Nanobody side chains against a loop-rich site on L-fucose mutarotase

A surface made mostly of loops poses a mixed chemical problem. Its exposed backbone and polar side chains need partners once water is displaced, while its prolines and other nonpolar groups offer only scattered patches to pack against. A nanobody faced such a site on L-fucose mutarotase. Every structure and outcome described here was computed, and none was confirmed by experiment.

Target sequence: MLKQRLIHPDILEALAAAGHGSKILITDGNYPASTRLGDNAGLVYLNLAPGMLSVTDVLKVILTAIPVEEAAVMEPETGPEPSIFNEFRALLPDVPLQAYNRFEFYEEASGPDTCLQIVTGEQRIYANLLLTIGVVA

Starting nanobody sequence: DVQLVESGGGLVQAGGSLRLSCAASGFTSSRTDSYWGRQAPGKGREWVSGIEWYDDSTYYADSVKGRFTISRDNAKNTLYLQMNNLKPEDTALYYCARRPQDPDESDYWGQGTQVTVSS

Predicted complex (target, then binder):
Amino acid sequence: MLKQRLIHPDILEALAAAGHGSKILITDGNYPASTRLGDNAGLVYLNLAPGMLSVTDVLKVILTAIPVEEAAVMEPETGPEPSIFNEFRALLPDVPLQAYNRFEFYEEASGPDTCLQIVTGEQRIYANLLLTIGVVA
Amino acid sequence: DVQLVESGGGLVQAGGSLRLSCAASGFTSSRTDSYWGRQAPGKGREWVSGIEWYDDSTYYADSVKGRFTISRDNAKNTLYLQMNNLKPEDTALYYCARRPQDPDESDYWGQGTQVTVSS
């Protein structure tokens, strides 16, 4: 076992091959993962059971391995902002959240720059997060 | 039949309090986020407060933070809004809503209850 927080072999491989501007998608349990996958993206399933791993559990681990310069979320068409966005801001205090509507988010997340899509069993809706890798200074 | 019925509105002096209720019926799933909106005369709708089904996480518009409290009673299928220190600018038609988990399904809305805050 490695002496670091991130030990998942397929996630490590994808992040090691990624670079500045590469994107990482972390999805909730209802995201259409197999049908909205970008052409260059690796697909990793962490959704063994509902709620066993949350999007924020995965995000905490990913942040130990990469710098993030951009973050995007899927906003609902109507109603107040999902409360999970505040949890994302707490974990990404220096990175504002870009909001896209549902279908715009699918297009952004399935684009050629997305190198990794991680599927969780997250039970909250609108809990999808698209990260852009920054520069290691 | 899905129905949302608000009650508890009325006329109140500035600085006063009201408690709104929203009784829900006809829902087959408890996996819906619930929220309150309001519409003042001649203005657009604004979102006031919400509560998530998953973990009871709450949301408040900046204009009402510290004065309003959202809560629910799942056994009665009822949503509440406790409104304290009311101001004339809080005067509006208040309505409750439920957001389905299916994004292709429209949100459900009540008819609303009028709150009037006099100076």

Numbering ran sequentially along each chain and followed no antibody scheme. All swaps were in the nanobody, and each mutant was made from and compared with the current lead, initially the starting design.

The first mutant carried R99M in CDR3. The arginine lay against target P76, I125 and Y126 and hydrogen-bonded to the backbone of T78 and P80. The swap was predicted to be unfavorable for binding, and the mutant could not be placed reliably on the target. Methionine kept a long side chain but could not donate hydrogen bonds, which probably cost it the hold on that backbone.

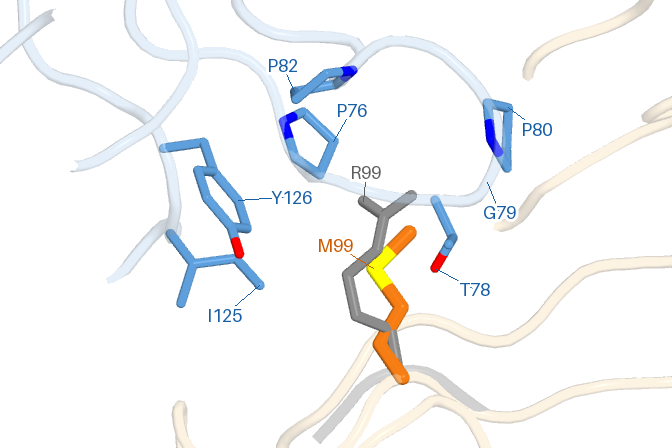
R99M laid onto the lead's pose near target P76, T78, P80, I125 and Y126, with the old side chain gray, the new one orange and target residues blue. In every panel, a dashed line is a polar contact in that particular model; the text goes by what most predictions agree on, which may be fewer bonds.

Next came Y59H in CDR2 with P103D in CDR3. The tyrosine had rested on target P80 and the proline on target R102. Relative to the current lead, predicted affinity was lowered. No dependable complex emerged, and the effects of the two swaps could not be separated.

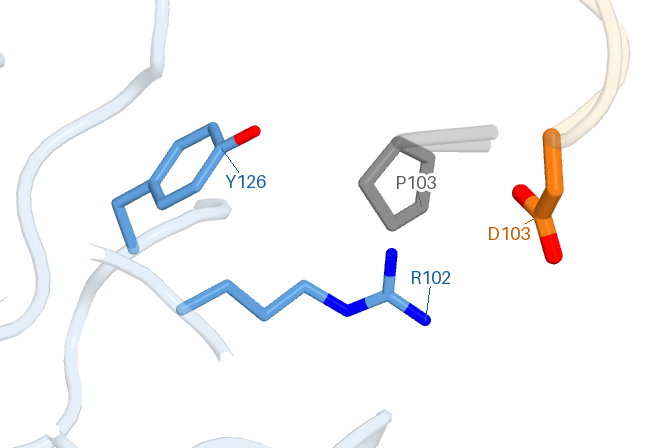
P103D laid onto the lead's pose beside target R102 and Y126.

E52W replaced a CDR2 glutamate that touched and hydrogen-bonded to target S83. The computed call was no difference, and the lead stayed. Tryptophan packed against target P80 and S83, so added nonpolar contact may have offset the lost hydrogen bond.

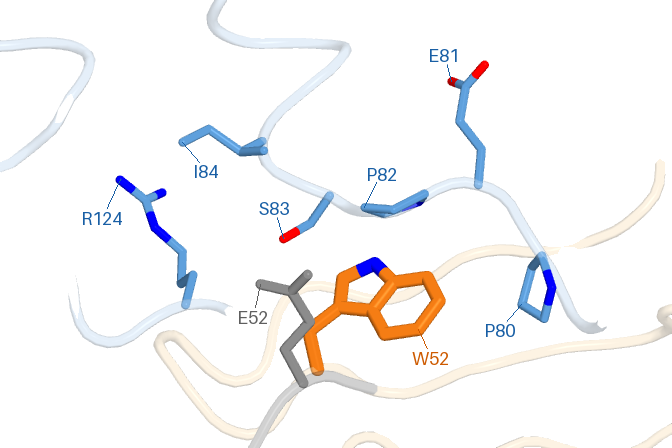
E52W with target P80 through I84 and R124.

D33P changed a CDR1 aspartate that only grazed target I125. By prediction, it left the nanobody binding less tightly. Its placement was uncertain, and so faint a contact explained little, though proline may have distorted the local backbone.

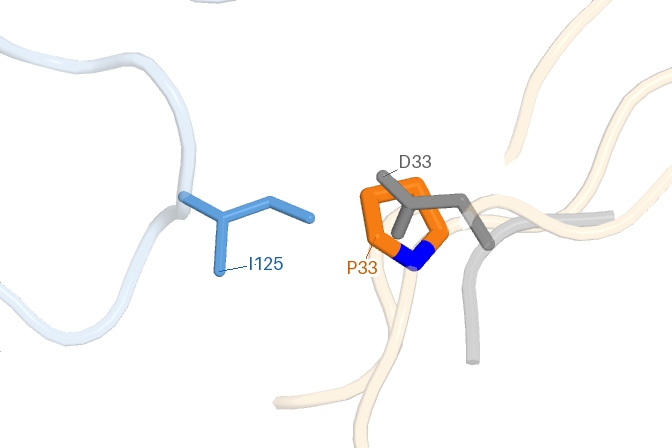
D33P beside target I125.

R99K returned to the arginine that contacted target P76, I125, Y126 and the backbone of T78 and P80. It was modelled as unfavorable for binding, with no trustworthy arrangement of the two proteins. Positive charge alone seemed insufficient, perhaps because lysine lacked the flat guanidinium group that can bridge separate carbonyls.

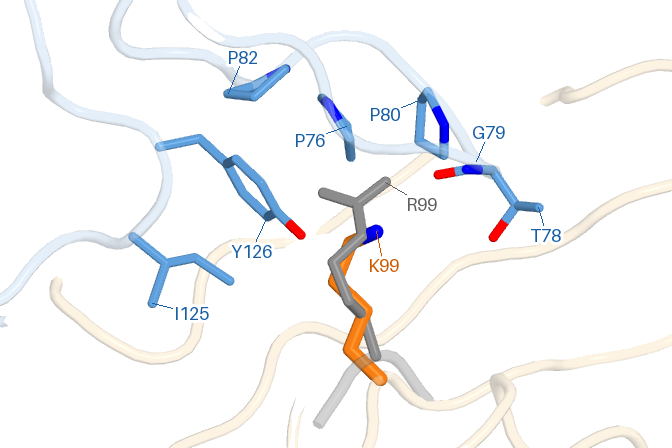
R99K laid onto the lead's pose among target P76, T78, P80, I125 and Y126.

Y54T exchanged a CDR2 tyrosine lying against target Q123 and R124. Expected affinity fell below that of the current lead. The new contacts could not be read reliably, but threonine was probably too short to cover the surface that the ring had covered.

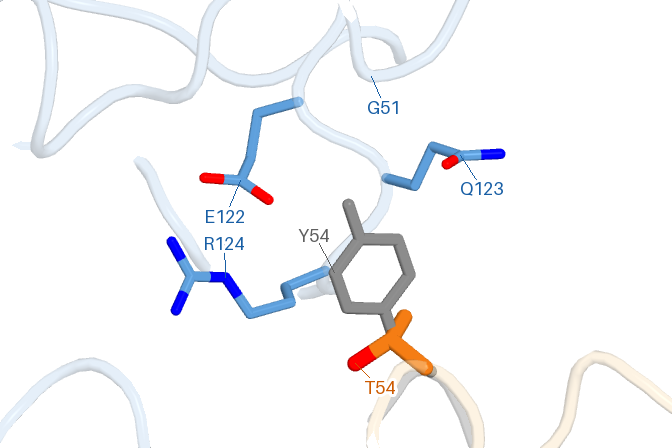
Y54T with target G51, E122, Q123 and R124.

D33W and D104Y together put aromatic rings in place of two aspartates, one skimming target I125 and the other, in CDR3, forming a salt bridge with target R102. The predicted verdict was worse, and the binding geometry was unresolved. Crowding at position 33, loss of the charge pair, or both could have been responsible.

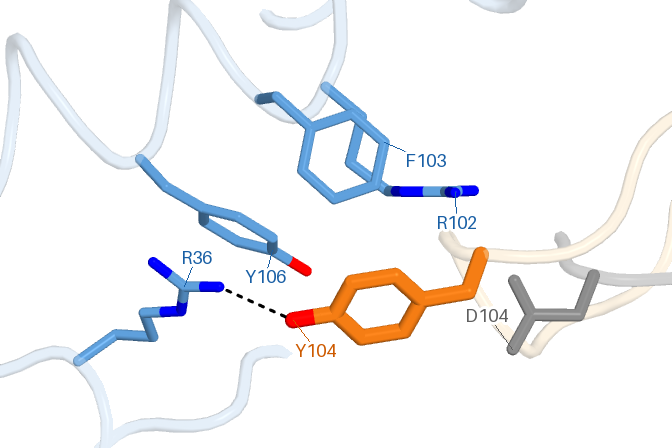
D104Y with target R36, R102, F103 and Y106.

D107K reversed the charge of a CDR3 residue that hydrogen-bonded to target T78. It was expected to leave the nanobody binding more tightly, and this mutant became the current lead. Lysine formed a salt bridge with target E77, the likely source of the gain. Elsewhere, nanobody W53 picked up contact with target I125 while nanobody R99 lost it.

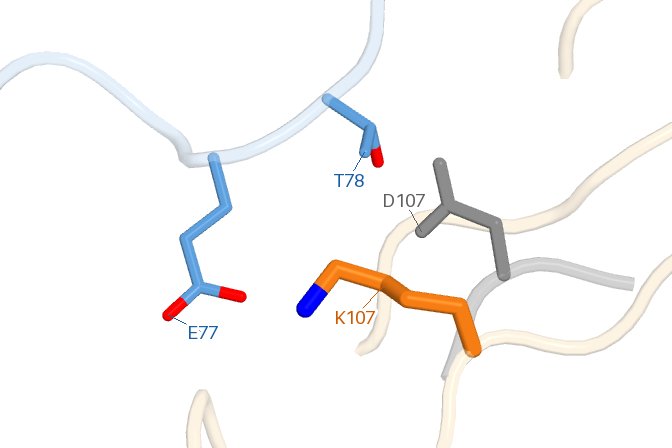
D107K beside target E77 and T78.

R99S shortened the arginine, which now lay against target P76, G79 and Y126 and still bonded to the backbone of T78 and P80. The swap was predicted to be strongly unfavorable for binding, and it gave no credible bound position. Serine presumably could neither fill the space nor span the two backbone groups.

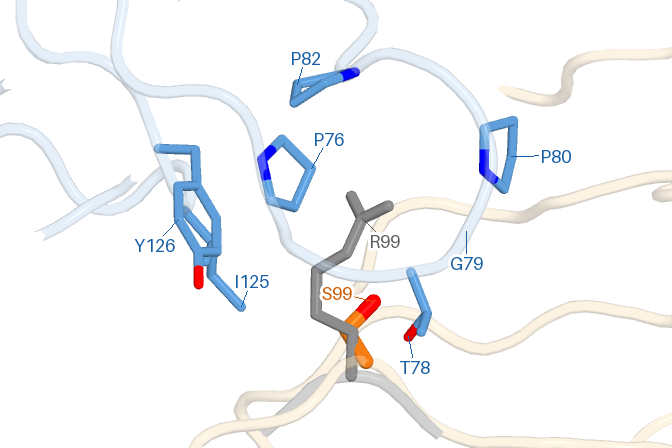
R99S laid onto the lead's pose near target P76, T78, G79, P80 and Y126.

Y54L put leucine where tyrosine met target Q123 and R124. Relative to the current lead, computed affinity was greatly lowered, and the complex was poorly defined. Taken with threonine, this suggested that these long polar side chains suited the reach and flat face of tyrosine better than a branched group.

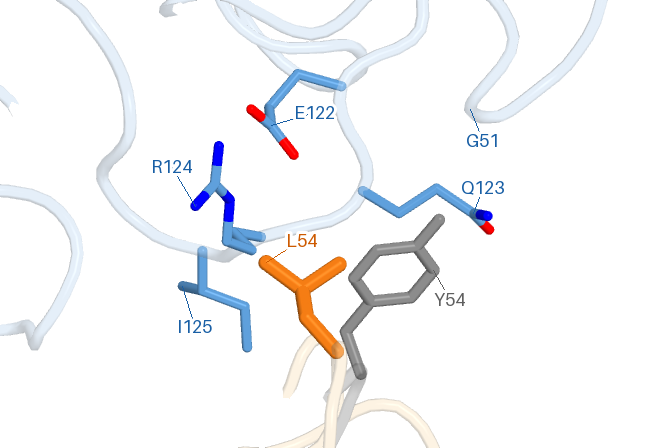
Y54L laid onto the lead's pose near target E122 through I125.

Y59N was paired with K107D, replacing the tyrosine on target P80 and the lysine bridged to target E77. The computed call was far better, and both swaps were carried forward. Asparagine hydrogen-bonded to the backbone of target E81, and the restored aspartate again bonded to target T78. Nanobody D33 settled against target I125, while nanobody Y35 gained a hydrogen bond to target T78 and contact with G79. Because this lead differed from the start only by Y59N, that swap accounted for its advantage over the start. The smaller amide probably let the target loop sit closer.

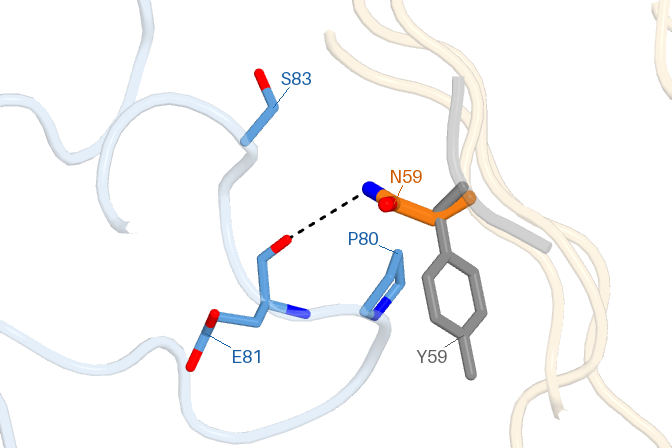
Y59N with target P80, E81 and S83.

W53Q replaced a CDR2 tryptophan that covered target Q123 and I125 and hydrogen-bonded to the Q123 backbone. In the prediction, it left the nanobody binding much less tightly. Glutamine made no consistent target contact, and nanobody Q101 lost its hydrogen bond to target N30. A flexible amide apparently could not supply both the broad surface and the fixed donor of an indole.

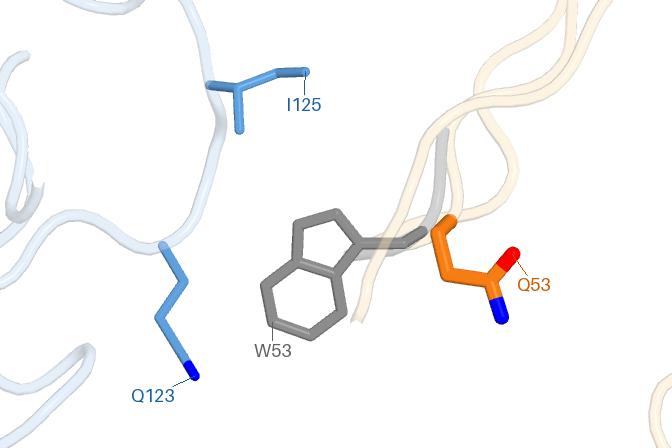
W53Q beside target Q123 and I125.

Q101P altered the CDR3 glutamine that bonded to target N30 and touched target I125. It was predicted to be favorable for binding, and the mutant became the current lead. Proline kept the I125 contact and gave up the hydrogen bond, so the contacts did not explain the gain. Its ring may have stiffened CDR3 in a shape suited to the site.

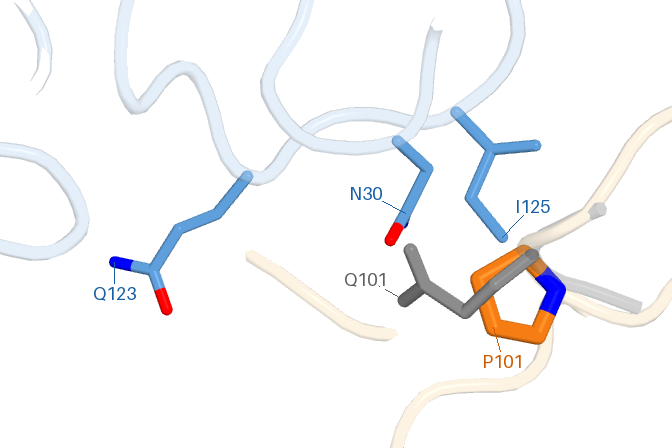
Q101P with target N30, Q123 and I125.

D33Y enlarged the aspartate now resting on target I125. Against the current lead, modelled affinity dropped sharply, and no reliable placement was found. As with proline and tryptophan here, a ring may have fitted poorly where a small polar residue had sat, although the lost charge could also have mattered.

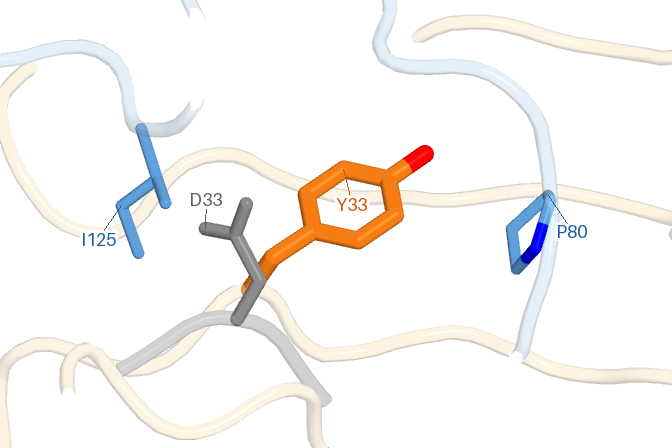
D33Y near target P80 and I125.

Y35N in CDR1 came with D104E. The tyrosine had bonded to target T78 and lain across G79 and P80, while the aspartate had paired with target R102 and both touched and hydrogen-bonded to Y106. The predicted verdict was far worse, with the interface left uncertain. Removing the ring could have uncovered the target loop, and lengthening the acid could have misplaced its charge, but neither swap was tested alone.

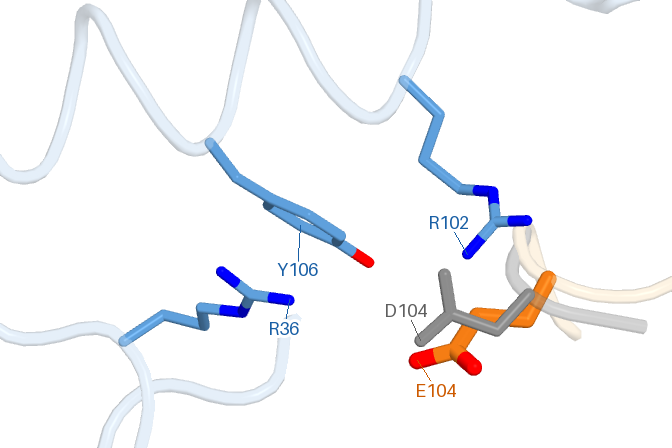
D104E with target R36, R102 and Y106.

N59Y put tyrosine back in place of the asparagine bonded to the backbone of target E81. It was expected to leave the nanobody binding less tightly. The ring returned to target P80, nanobody P103 shifted from target M74 to R102, and nanobody D104 lost its contacts with target Y106. This single swap supported the idea that asparagine helped seat the wider interface.

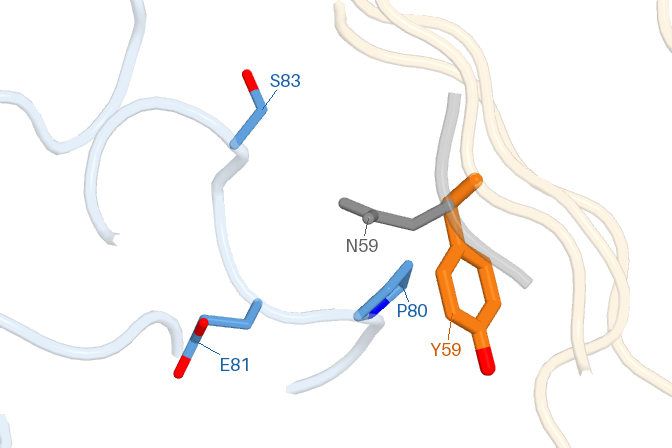
N59Y beside target P80, E81 and S83.

Another mutant combined N59Y with P101R, changing the residues that met the target E81 backbone and target I125. The pair was computed to be strongly unfavorable for binding. Tyrosine lay on target P80 and S83, and arginine touched target I125 and bonded to the Q123 backbone. However, nanobody D33 left target I125, hydrogen bonds from nanobody Y35 to target T78 and from nanobody E52 to the target S83 backbone disappeared, and nanobody D55 approached the like-charged target E87. Since N59Y alone cost less, P101R probably added to the loss through its bulk or flexibility.

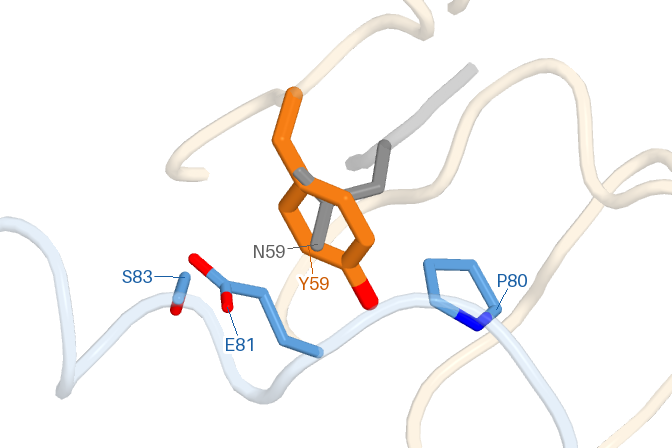
N59Y from the double mutant, with target P80, E81 and S83.

R31V in CDR1 was combined with R99P. The first arginine had hydrogen-bonded to target Q123, and the second had engaged target P76, I125, Y126 and the backbone of T78 and P80. Relative to the current lead, predicted affinity was greatly lowered, and no convincing complex formed in the model. The earlier swaps at position 99 made R99P the likelier cause, but the share of R31V remained unknown.

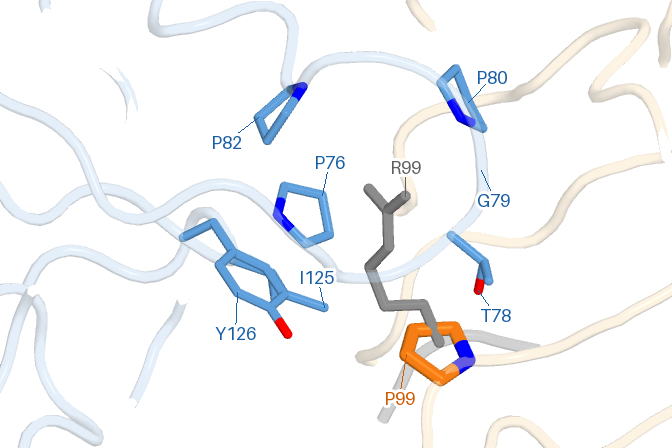
R99P laid onto the lead's pose among target P76, T78, P80, I125 and Y126.

The best design of the series carried Y59N and Q101P. Its predicted binding was far better than that of the start, and its interface was modelled with moderate confidence.

Final nanobody sequence: DVQLVESGGGLVQAGGSLRLSCAASGFTSSRTDSYWGRQAPGKGREWVSGIEWYDDSTNYADSVKGRFTISRDNAKNTLYLQMNNLKPEDTALYYCARRPPDPDESDYWGQGTQVTVSS

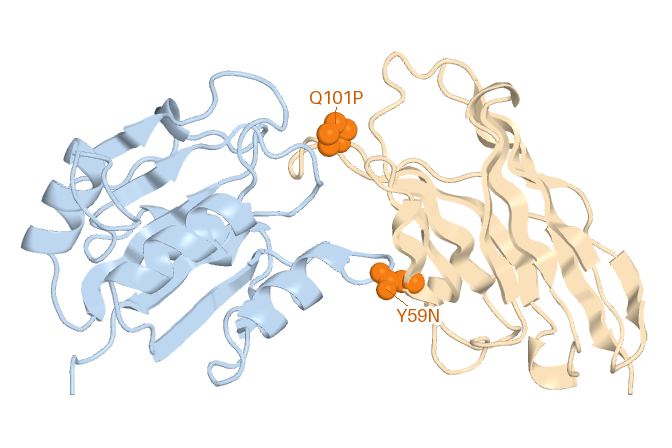
The whole final complex, with the target pale blue, the nanobody pale orange and the side chains from Y59N and Q101P as orange spheres.

Overall, the predictions favored a binder that hydrogen-bonded to the backbone of the target loop from P76 to E81, using arginine at nanobody position 99 and the small amide of asparagine at 59. On the target loop from Q123 to Y126, they favored the aromatic rings of nanobody W53 and Y54, a compact aspartate at 33 and a rigid proline at 101. Nanobody Y35 and framework W47 covered target G79 and P80, and nanobody D104 paired with target R102, although none of these was tested alone. Nanobody position 52 tolerated tryptophan, and lysine at 107 helped in the starting design but was never tried alongside N59.

The predictions argued against replacing nanobody R99, even with lysine, and against giving up the rings at 53 and 54, placing a ring at 33 or returning tyrosine to 59. They also suggested avoiding a long, flexible arginine at 101, even where it offered an extra hydrogen bond.